The target is a SPOR domain-containing protein from Eubacteriales: MNRYFELGVYEKEKSDGTGVLGRYSSFNEAKEAINSFNKEDNQIFIIDELEEQDDNSVRQLGEWLYR

The starting binder is an antibody Fv: VH: EVQLVESGGGLVQPGGSLRLSCAASGFPFGEGRMSWVRQAPGKGLEWVASIIVQFDDTDYADSVKGRFTISADTSKNTAYLQMNSLRAEDTAVYYCARFRLTYRSFQLWGQGTLVTVSS VL: DIQMTQSPSSLSASVGDRVTITCRASQDISSNLAWYQQKPGKAPKLLIYSTSIRYSGVPSRFSGSGSGTDFTLTISSLQPEDFATYYCQQFYKGPPTFGQGTKVEIK

Predicted structure:
């Protein structure tokens, strides 16, 4: 099983800035990576803790939002 | 193991009230977005309301604004939909669903609960 | 609000057929389109998100394509378990909205 952290961004009004920004091996790496992006007031950054299962499905273990 | 279970549906008169519950298990409830999506008999899907639980950030379809209130209780891993001033056009199966913000899609759905608004 | 229009409203097909369902948005939604399958009496299930990405556990016979306003769901070889109603969904701007559905029936 592979565990990883995925950094995404969400914009309530438009999805042009919505999507996956990167994947990281640790929570701290994902959180530090937020600093490398110019966050806009209308954006939410999301860190998803994900685990790939033996059948290739992905289980969400955690989700953290930063506004 | 991951599931959403709705409850609280039933028959109610126009102008009445009903509260729906959505019990969640197998995933981190308090840090996500929960939504209600309804389906009138023989019709398509209509989004009703969403809450970003962490921020208590709610959003509503125009058809239900002022009448419906979405909320969440993280100690019970449960989302709620309080429905007031019900109308015949609110008759539907109500699904709760977990919305993934990054992918803008409804990835996990409950089985639905039927609300019938009739005299 | 962004309107989603599916075509056709219904179709009949045989097992093994290639089935194509289209979805048109009333304005540009980039690639922000998902597809759902719903069987009678059941909740919808996510098939495809972001236009073309199969959700985990979805058979490879399902594929999606398109961008902007015109989108397609294709089932390359229809199976008995694929007889269902299919919905497209956008959430680019405004409230999330769904197409009216396409019912796929056995011929």
């Amino acid at each position: 099983m592979n565990r990883y952290f995925e950094l995404g961004v969400y914009e309530k009004e438009k999805s042009d800035g919505t999507g996956v920004l990167g994947r990281y091996s640790s929570f701290n790496e994902a959180k530090e990576a937020i600093n490398s992006f110019n966050k806009e007031d209308n954006q939410i950054f999301i860190i998803d803790e994900l685990e790939e299962q033996d059948d290739n499905s992905v289980r969400q273990l955690g989700e953290w939002l930063y506004r | 193991e991951v599931q959403l279970v709705e409850s609280g549906g039933g028959l109610v008169q126009p102008g009445g009230s009903l509260r729906l519950s959505c019990a969640a298990s197998g995933f981190p409830f308090g840090e996500g977005r929960m939504s209600w999506v309804r389906q009138a008999p023989g019709k398509g899907l209509e989004w009703v309301a969403s809450i970003i639980v962490q921020f208590d950030d709610t959003d509503y379809a125009d058809s239900v604004k002022g009448r419906f209130t979405i909320s969440a209780d993280t100690s019970k891993n449960t989302a709620y939909l309080q429905m007031n001033s019900l109308r015949a056009e609110d008759t539907a199966v109500y699904y709760c669903a977990r919305f993934r913000l990054t992918y803008r899609s409804f990835q996990l759905w409950g089985q639905g609960t039927l609300v019938t608004v009739s005299s | 609000d962004i309107q989603m229009t599916q075509s056709p409203s219904s179709l009949s097909a045989s097992v093994g057929d290639r089935v194509t369902i289209t979805c048109r948005a009333s304005q540009d939604i980039s690639s922000n389109l998902a597809w759902y399958q719903q069987k009678p009496g059941k909740a919808p299930k996510l098939l495809i998100y972001s236009t073309s990405i199969r959700y985990s556990g979805v058979p490879s016979r399902f594929s999606g394509s398109g961008s902007g306003t015109d989108f397609t769901l294709t089932i390359s070889s229809l199976q008995p378990e694929d007889f269902a109603t299919y919905y497209c969904q956008q959430f680019y701007k405004g409230p999330p909205t769904f197409g009216q559905g396409t019912k796929v029936e056995i011929k």

Residues are numbered sequentially along each chain, not by an antibody scheme. The site centers on a hydrophobic patch of target strands, where heavy-chain Leu101 rests against target Tyr10, Ile46 and Leu65, and heavy-chain Phe55 against target Ile44, Leu65 and Arg67. The target also offers the acids Glu6, Asp48 and Glu63, and a polar loop running from Glu11 to Thr18. All structures and binding changes here are computed, not measured: they come from a model that evaluates predicted interfaces.

The first design carries heavy-chain I52L + Q54R + L101K, and predicted affinity falls sharply. The model cannot place this binder reliably, so its new contacts are unknown. Beforehand, Ile52 only grazes the hydrophobic patch, Gln54 hydrogen-bonds to the backbone of target Leu65, and Leu101 sits on the patch itself. Burying a charged lysine there is a plausible cost, though the three swaps cannot be separated. The starting Fv remains the working design.

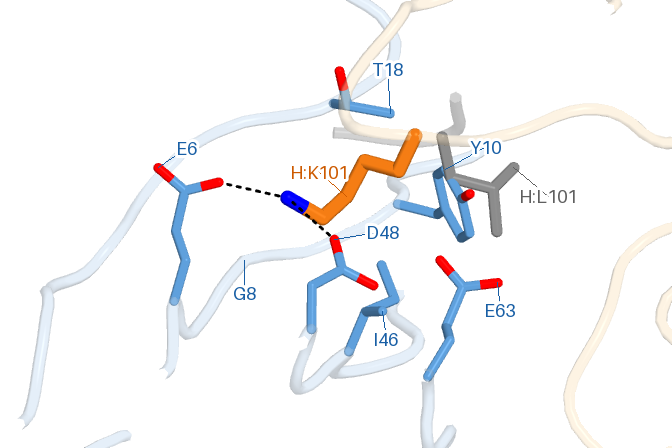
Heavy-chain L101K near target Tyr10, Ile46 and Asp48, with the old side chain gray, the new one orange and target residues blue. These views use one predicted model apiece and draw its polar contacts as dashes; the discussion ignores those that don't recur across predictions.

Light-chain Y92Q leaves predicted binding about the same. In CDR-L3, the tyrosine lies against target Ser15 and hydrogen-bonds to Asp16; glutamine keeps only the Ser15 contact. The lost bond may be worth little, or may be offset by new contacts elsewhere. The swap is not kept.

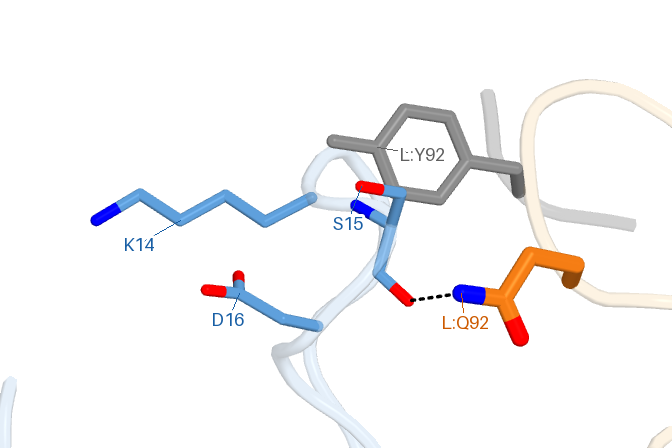
Light-chain Y92Q beside target Lys14, Ser15 and Asp16.

With light-chain K93D, the modelled interaction gets much stronger. The lysine has no lasting partner, whereas aspartate forms a salt bridge with target Lys14. Reversing the charge probably turns repulsion into attraction. The same target loop also gains hydrogen bonds from heavy-chain Arg104 and light-chain Asn32 and Tyr92. This becomes the working design.

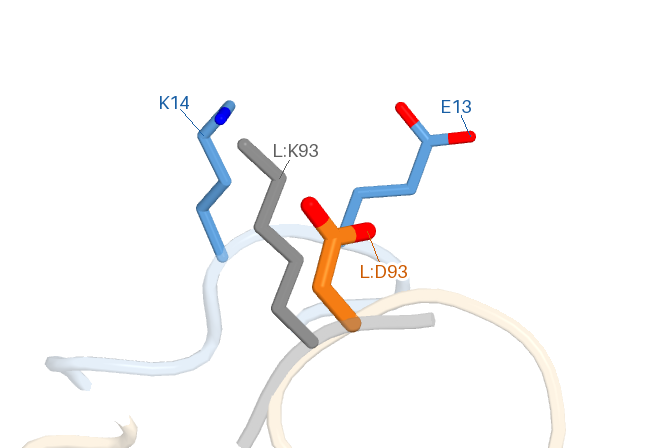
Light-chain K93D beside target Glu13 and Lys14.

Heavy-chain R100N is strongly disfavored by the calculation. This CDR-H3 arginine forms a salt bridge with target Asp48, while the shorter, neutral asparagine hydrogen-bonds to target Gln60 and Glu63 instead. In this setting, those bonds apparently do not repay the loss of the Asp48 pairing, and the swap is dropped.

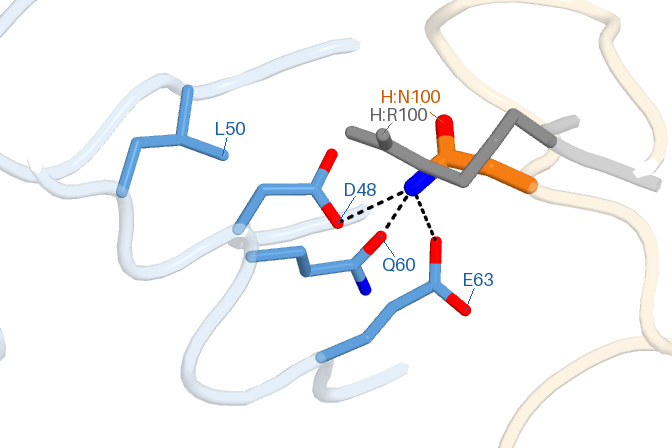
Heavy-chain R100N among target Asp48, Leu50, Gln60 and Glu63.

Predicted binding is weaker with heavy-chain R98Q. At the base of CDR-H3, glutamine preserves the arginine's hydrogen bond to target Gln60 but loses its salt bridge to Glu63. Heavy-chain Arg100 takes up that acid, seemingly without making good the loss. Arg98 stays.

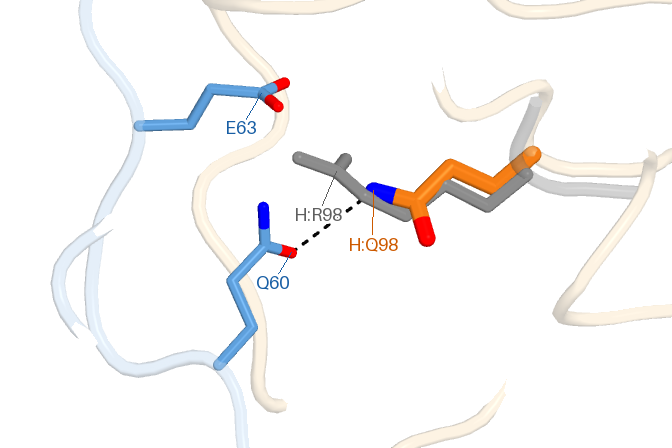
Heavy-chain R98Q with target Gln60 and Glu63.

Heavy-chain F55R + R98K + L101I makes the design far less likely to bind, by the model, and is set aside. No dependable structure of the complex emerges. The swaps put a charge where Phe55 meets the hydrophobic patch and target Arg67, shorten the side chain reaching target Glu63, and move the branch point of Leu101. Any of these could spoil the fit.

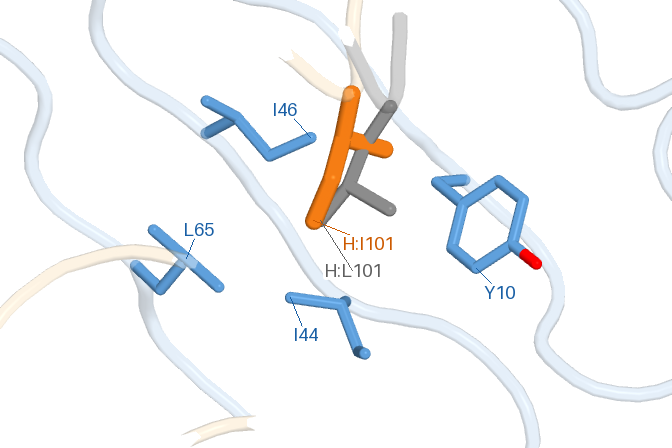
Heavy-chain L101I with target Tyr10, Ile44, Ile46 and Leu65.

After light-chain S56G, predicted affinity is essentially unchanged. The CDR-L2 serine rests against target Ser57, while glycine makes a backbone-to-backbone hydrogen bond with target Val58. Such a bond needs no side chain, which may explain the tolerance. The working design keeps its serine.

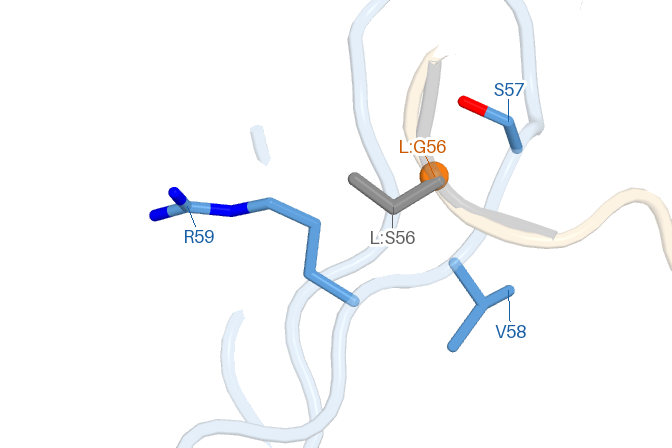
Light-chain S56G near target Ser57, Val58 and Arg59, with the old binder overlaid on the new pose.

The next design combines heavy-chain R100N + Q107I with light-chain F91Y, and predicted affinity rises. Heavy-chain Asn100 now hydrogen-bonds to target Asp48 in place of the salt bridge, and Ile107 brushes target Gln60, where glutamine had no stable contact. Light-chain Phe91 only skims target Tyr10, but tyrosine lies against it and adds a hydrogen bond. Since R100N alone is strongly disfavored, one or both companions appear to compensate. The new hydroxyl is an attractive explanation, though it is not tested alone. All three swaps enter the working design.

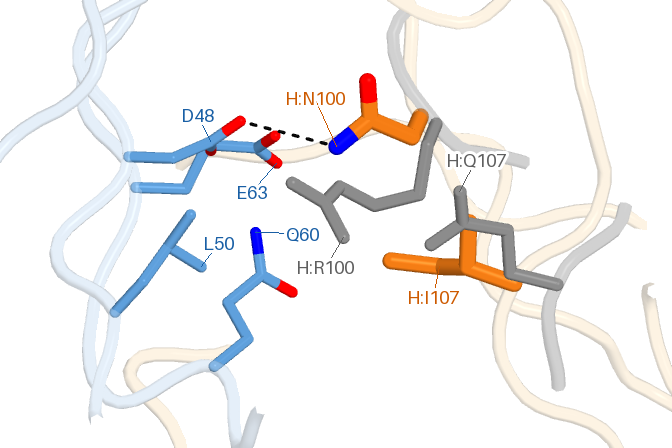
Heavy-chain R100N + Q107I with target Asp48, Leu50, Gln60 and Glu63.

Heavy-chain R104E greatly weakens the modelled interaction. The CDR-H3 arginine lies against target Tyr10 and hydrogen-bonds to Ser15 and the backbone of Glu11. Glutamate touches only target Thr18. It is shorter, cannot donate those bonds and brings negative charge to an acid-rich site, all likely liabilities. Arg104 is retained.

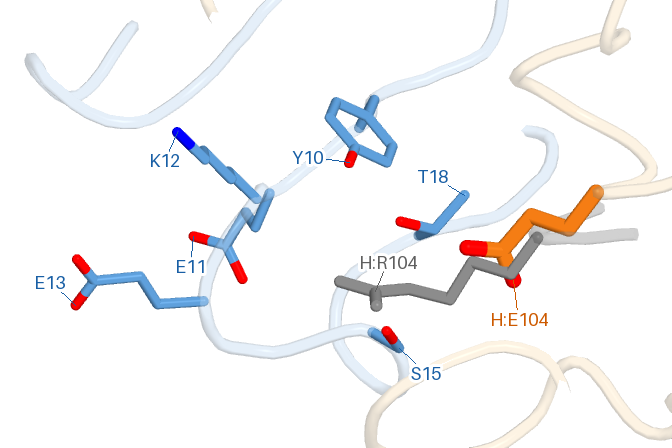
Heavy-chain R104E with target Tyr10, Glu11, Ser15 and Thr18.

Heavy-chain T102L with light-chain S50Y + I53L gives far weaker predicted binding and is discarded. The threonine fits against target Gly19 and Val20; leucine meets Gly8 and Gly19 instead. Light-chain position 50 loses its faint contact with target Thr18, and position 53 has no steady partner before or after. The salt bridge from heavy-chain Arg98 to target Glu63 also disappears. Added bulk may unsettle the interface, but no single swap can be blamed.

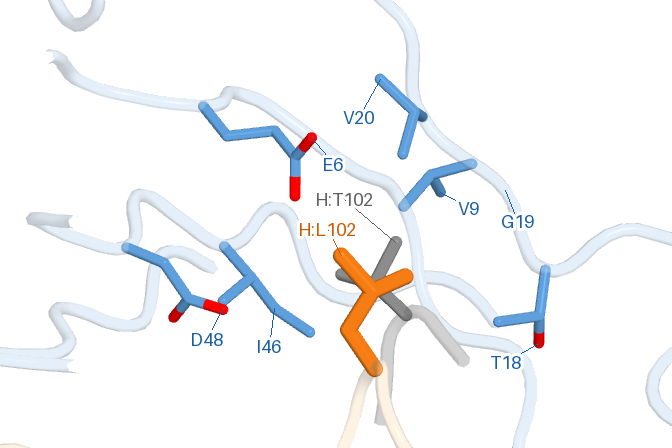
Heavy-chain T102L among target Thr18, Gly19, Val20, Ile46 and Asp48.

For heavy-chain D59G with light-chain S50D, predicted affinity drops steeply. The original residues make only glancing contacts, with target Lys12 and Thr18 respectively, and losing these hardly explains so large an effect. The damage may be indirect, since heavy-chain Arg98, Thr102 and Arg104 lose contacts with target Glu63, Gly19 and Tyr10, in that order. Neither swap is kept.

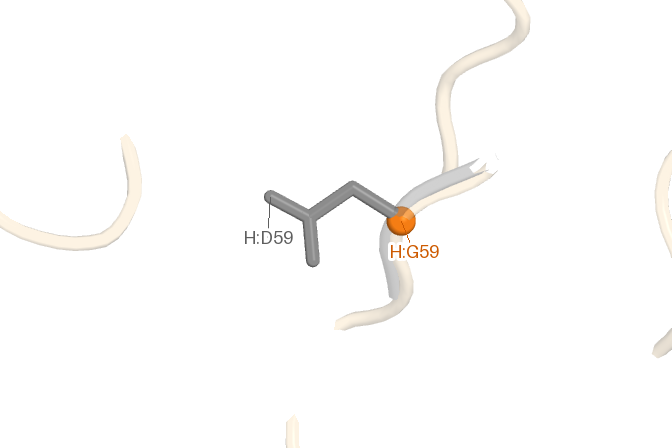
Heavy-chain D59G, with the old binder overlaid on the new pose and no target residue near enough to draw.

The calculation disfavors heavy-chain R98M combined with light-chain S56T + Y92G. Methionine gives up the salt bridge to target Glu63. In the light chain, Thr56 still bonds to the backbone of target Val58 and touches Arg59, while Gly92 lacks the ring that lay against target Lys14 and Ser15. The missing charge echoes heavy-chain R98Q, although lost packing may contribute too. The working design stands.

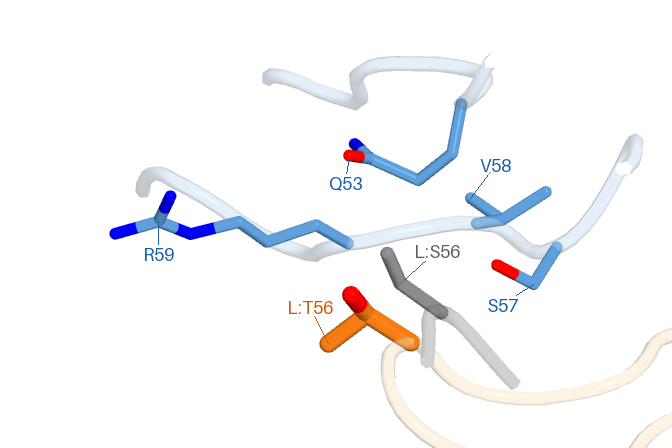
Light-chain S56T near target Ser57, Val58 and Arg59, with the old binder overlaid on the new pose.

With heavy-chain E31N + R33A, predicted binding is stronger. In CDR-H1, Glu31 sits against target Glu63, acid beside acid. Asparagine keeps that contact and adds a hydrogen bond to the Glu63 backbone, while alanine removes an arginine that only grazes target Tyr10. Relief of repulsion and the new bond are plausible causes, but the swaps are not tested separately. Both join the working design.

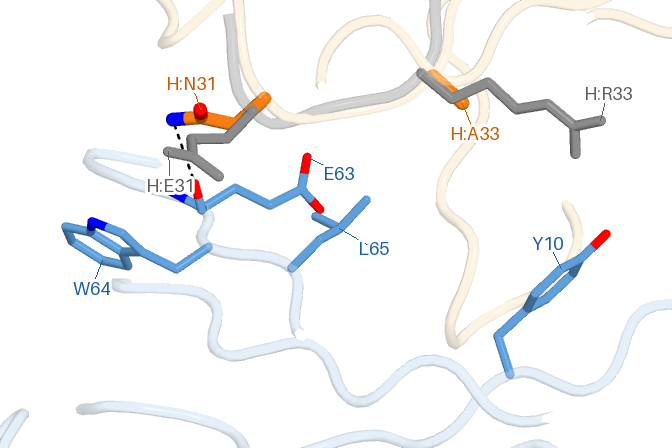
Heavy-chain E31N + R33A with target Tyr10, Glu63, Trp64 and Leu65.

Heavy-chain G26A + Y103H lowers predicted affinity and is not carried forward. Histidine preserves the tyrosine's hydrogen bond to target Glu6 but not its packing there, and alanine loses a slight contact with target Gln60. Nearby, heavy-chain Pro28 parts from target Gln60 and Gly62, and heavy-chain Asn31 loses its bond to the target backbone. The cost could therefore arise in either CDR-H1 or CDR-H3.

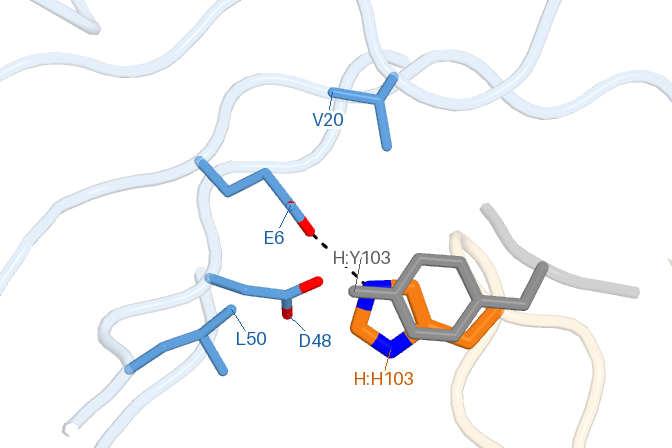
Heavy-chain Y103H with target Glu6, Val20, Asp48 and Leu50.

Light-chain G94W makes binding less likely, by the model. The glycine has no regular target contact, and tryptophan, for all its size, only brushes target Tyr10, Lys12 and Lys14. The binder shifts, gaining contacts at target Lys12 but loosening CDR-H1 from target Gln60, Gly62 and Glu63. The ring seems to displace the binder without finding a pocket, and glycine stays.

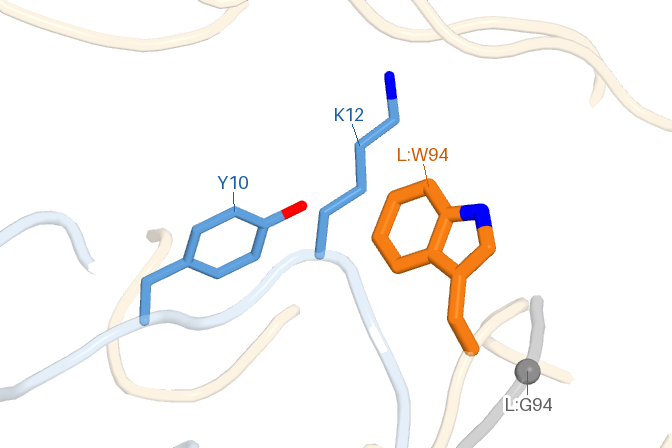
Light-chain G94W near target Tyr10 and Lys12, with the old binder overlaid on the new pose.

When heavy-chain P28I + R104D is joined by light-chain Y92N, the modelled interaction gets far weaker. Isoleucine loses the proline's packing along target Gln60, Leu61 and Gly62. Aspartate and asparagine surrender a network of hydrogen bonds to the target's polar loop, leaving faint contacts with Thr18 and Ser15. The result agrees with the earlier acid at heavy-chain position 104, although all three losses may count. The design is dropped.

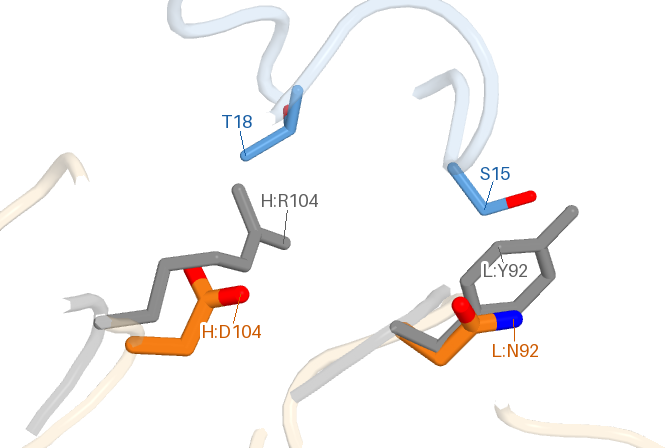
Light-chain Y92N and heavy-chain R104D near target Ser15 and Thr18, with the old binder overlaid on the new pose.

Heavy-chain F27I + Y103F + R104K leaves predicted affinity roughly level. The binder shifts, and Ile27 loses a marginal contact with target Gln60. Phe103, lacking the hydroxyl, leaves target Glu6 for Leu50, and Lys104 retains only target Thr18 from the arginine's partners. The contacts alone do not explain why this costs so little, but the contrast with the acidic swaps suggests that positive charge at position 104 matters. The working design is unchanged.

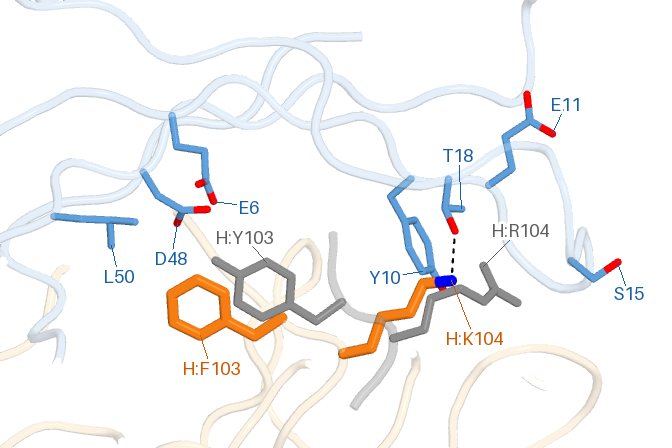
Heavy-chain Y103F + R104K with target Glu6, Tyr10, Ser15, Thr18 and Leu50.

The best design overall carries heavy-chain E31N + R33A + R100N + Q107I and light-chain F91Y + K93D. Its predicted binding is far stronger than that of the starting Fv, and its interface is modelled with confidence. Its sequence is: VH: EVQLVESGGGLVQPGGSLRLSCAASGFPFGNGAMSWVRQAPGKGLEWVASIIVQFDDTDYADSVKGRFTISADTSKNTAYLQMNSLRAEDTAVYYCARFNLTYRSFILWGQGTLVTVSS VL: DIQMTQSPSSLSASVGDRVTITCRASQDISSNLAWYQQKPGKAPKLLIYSTSIRYSGVPSRFSGSGSGTDFTLTISSLQPEDFATYYCQQYYDGPPTFGQGTKVEIK

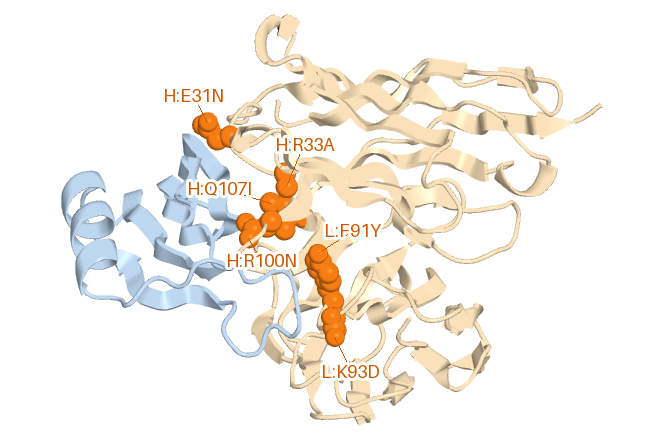
The whole final complex, with the target pale blue, the binder pale orange and side chains that differ from the start as orange spheres.

Against this target, the predictions favor a hydrophobic center surrounded by locally matched charges. Heavy-chain Phe55 and Leu101 cover the patch formed by target Tyr10, Ile44, Ile46 and Leu65, while heavy-chain Pro28 and Thr102 supply compact packing nearby, although these four are varied only alongside other swaps. Positive side chains are favored at heavy-chain position 98, facing target Glu63, and at position 104, facing the polar loop. The clearest single gain is an acid at light-chain position 93 beside target Lys14, even though in the final model it keeps the contact without the salt bridge and lies near target Glu13.

Neutral hydrogen-bonding groups are favored within their combinations: heavy-chain Asn31 at target Glu63, accompanied by heavy-chain Ala33, and light-chain Tyr91 at target Tyr10, accompanied by heavy-chain Asn100 and Ile107. Light-chain positions 56 and 92 tolerate glycine and glutamine, respectively. The predictions argue against an acid at heavy-chain position 104, a neutral residue at heavy-chain position 98, heavy-chain R100N on its own, a bulky ring at light-chain position 94 and, less certainly, charged side chains on the hydrophobic patch.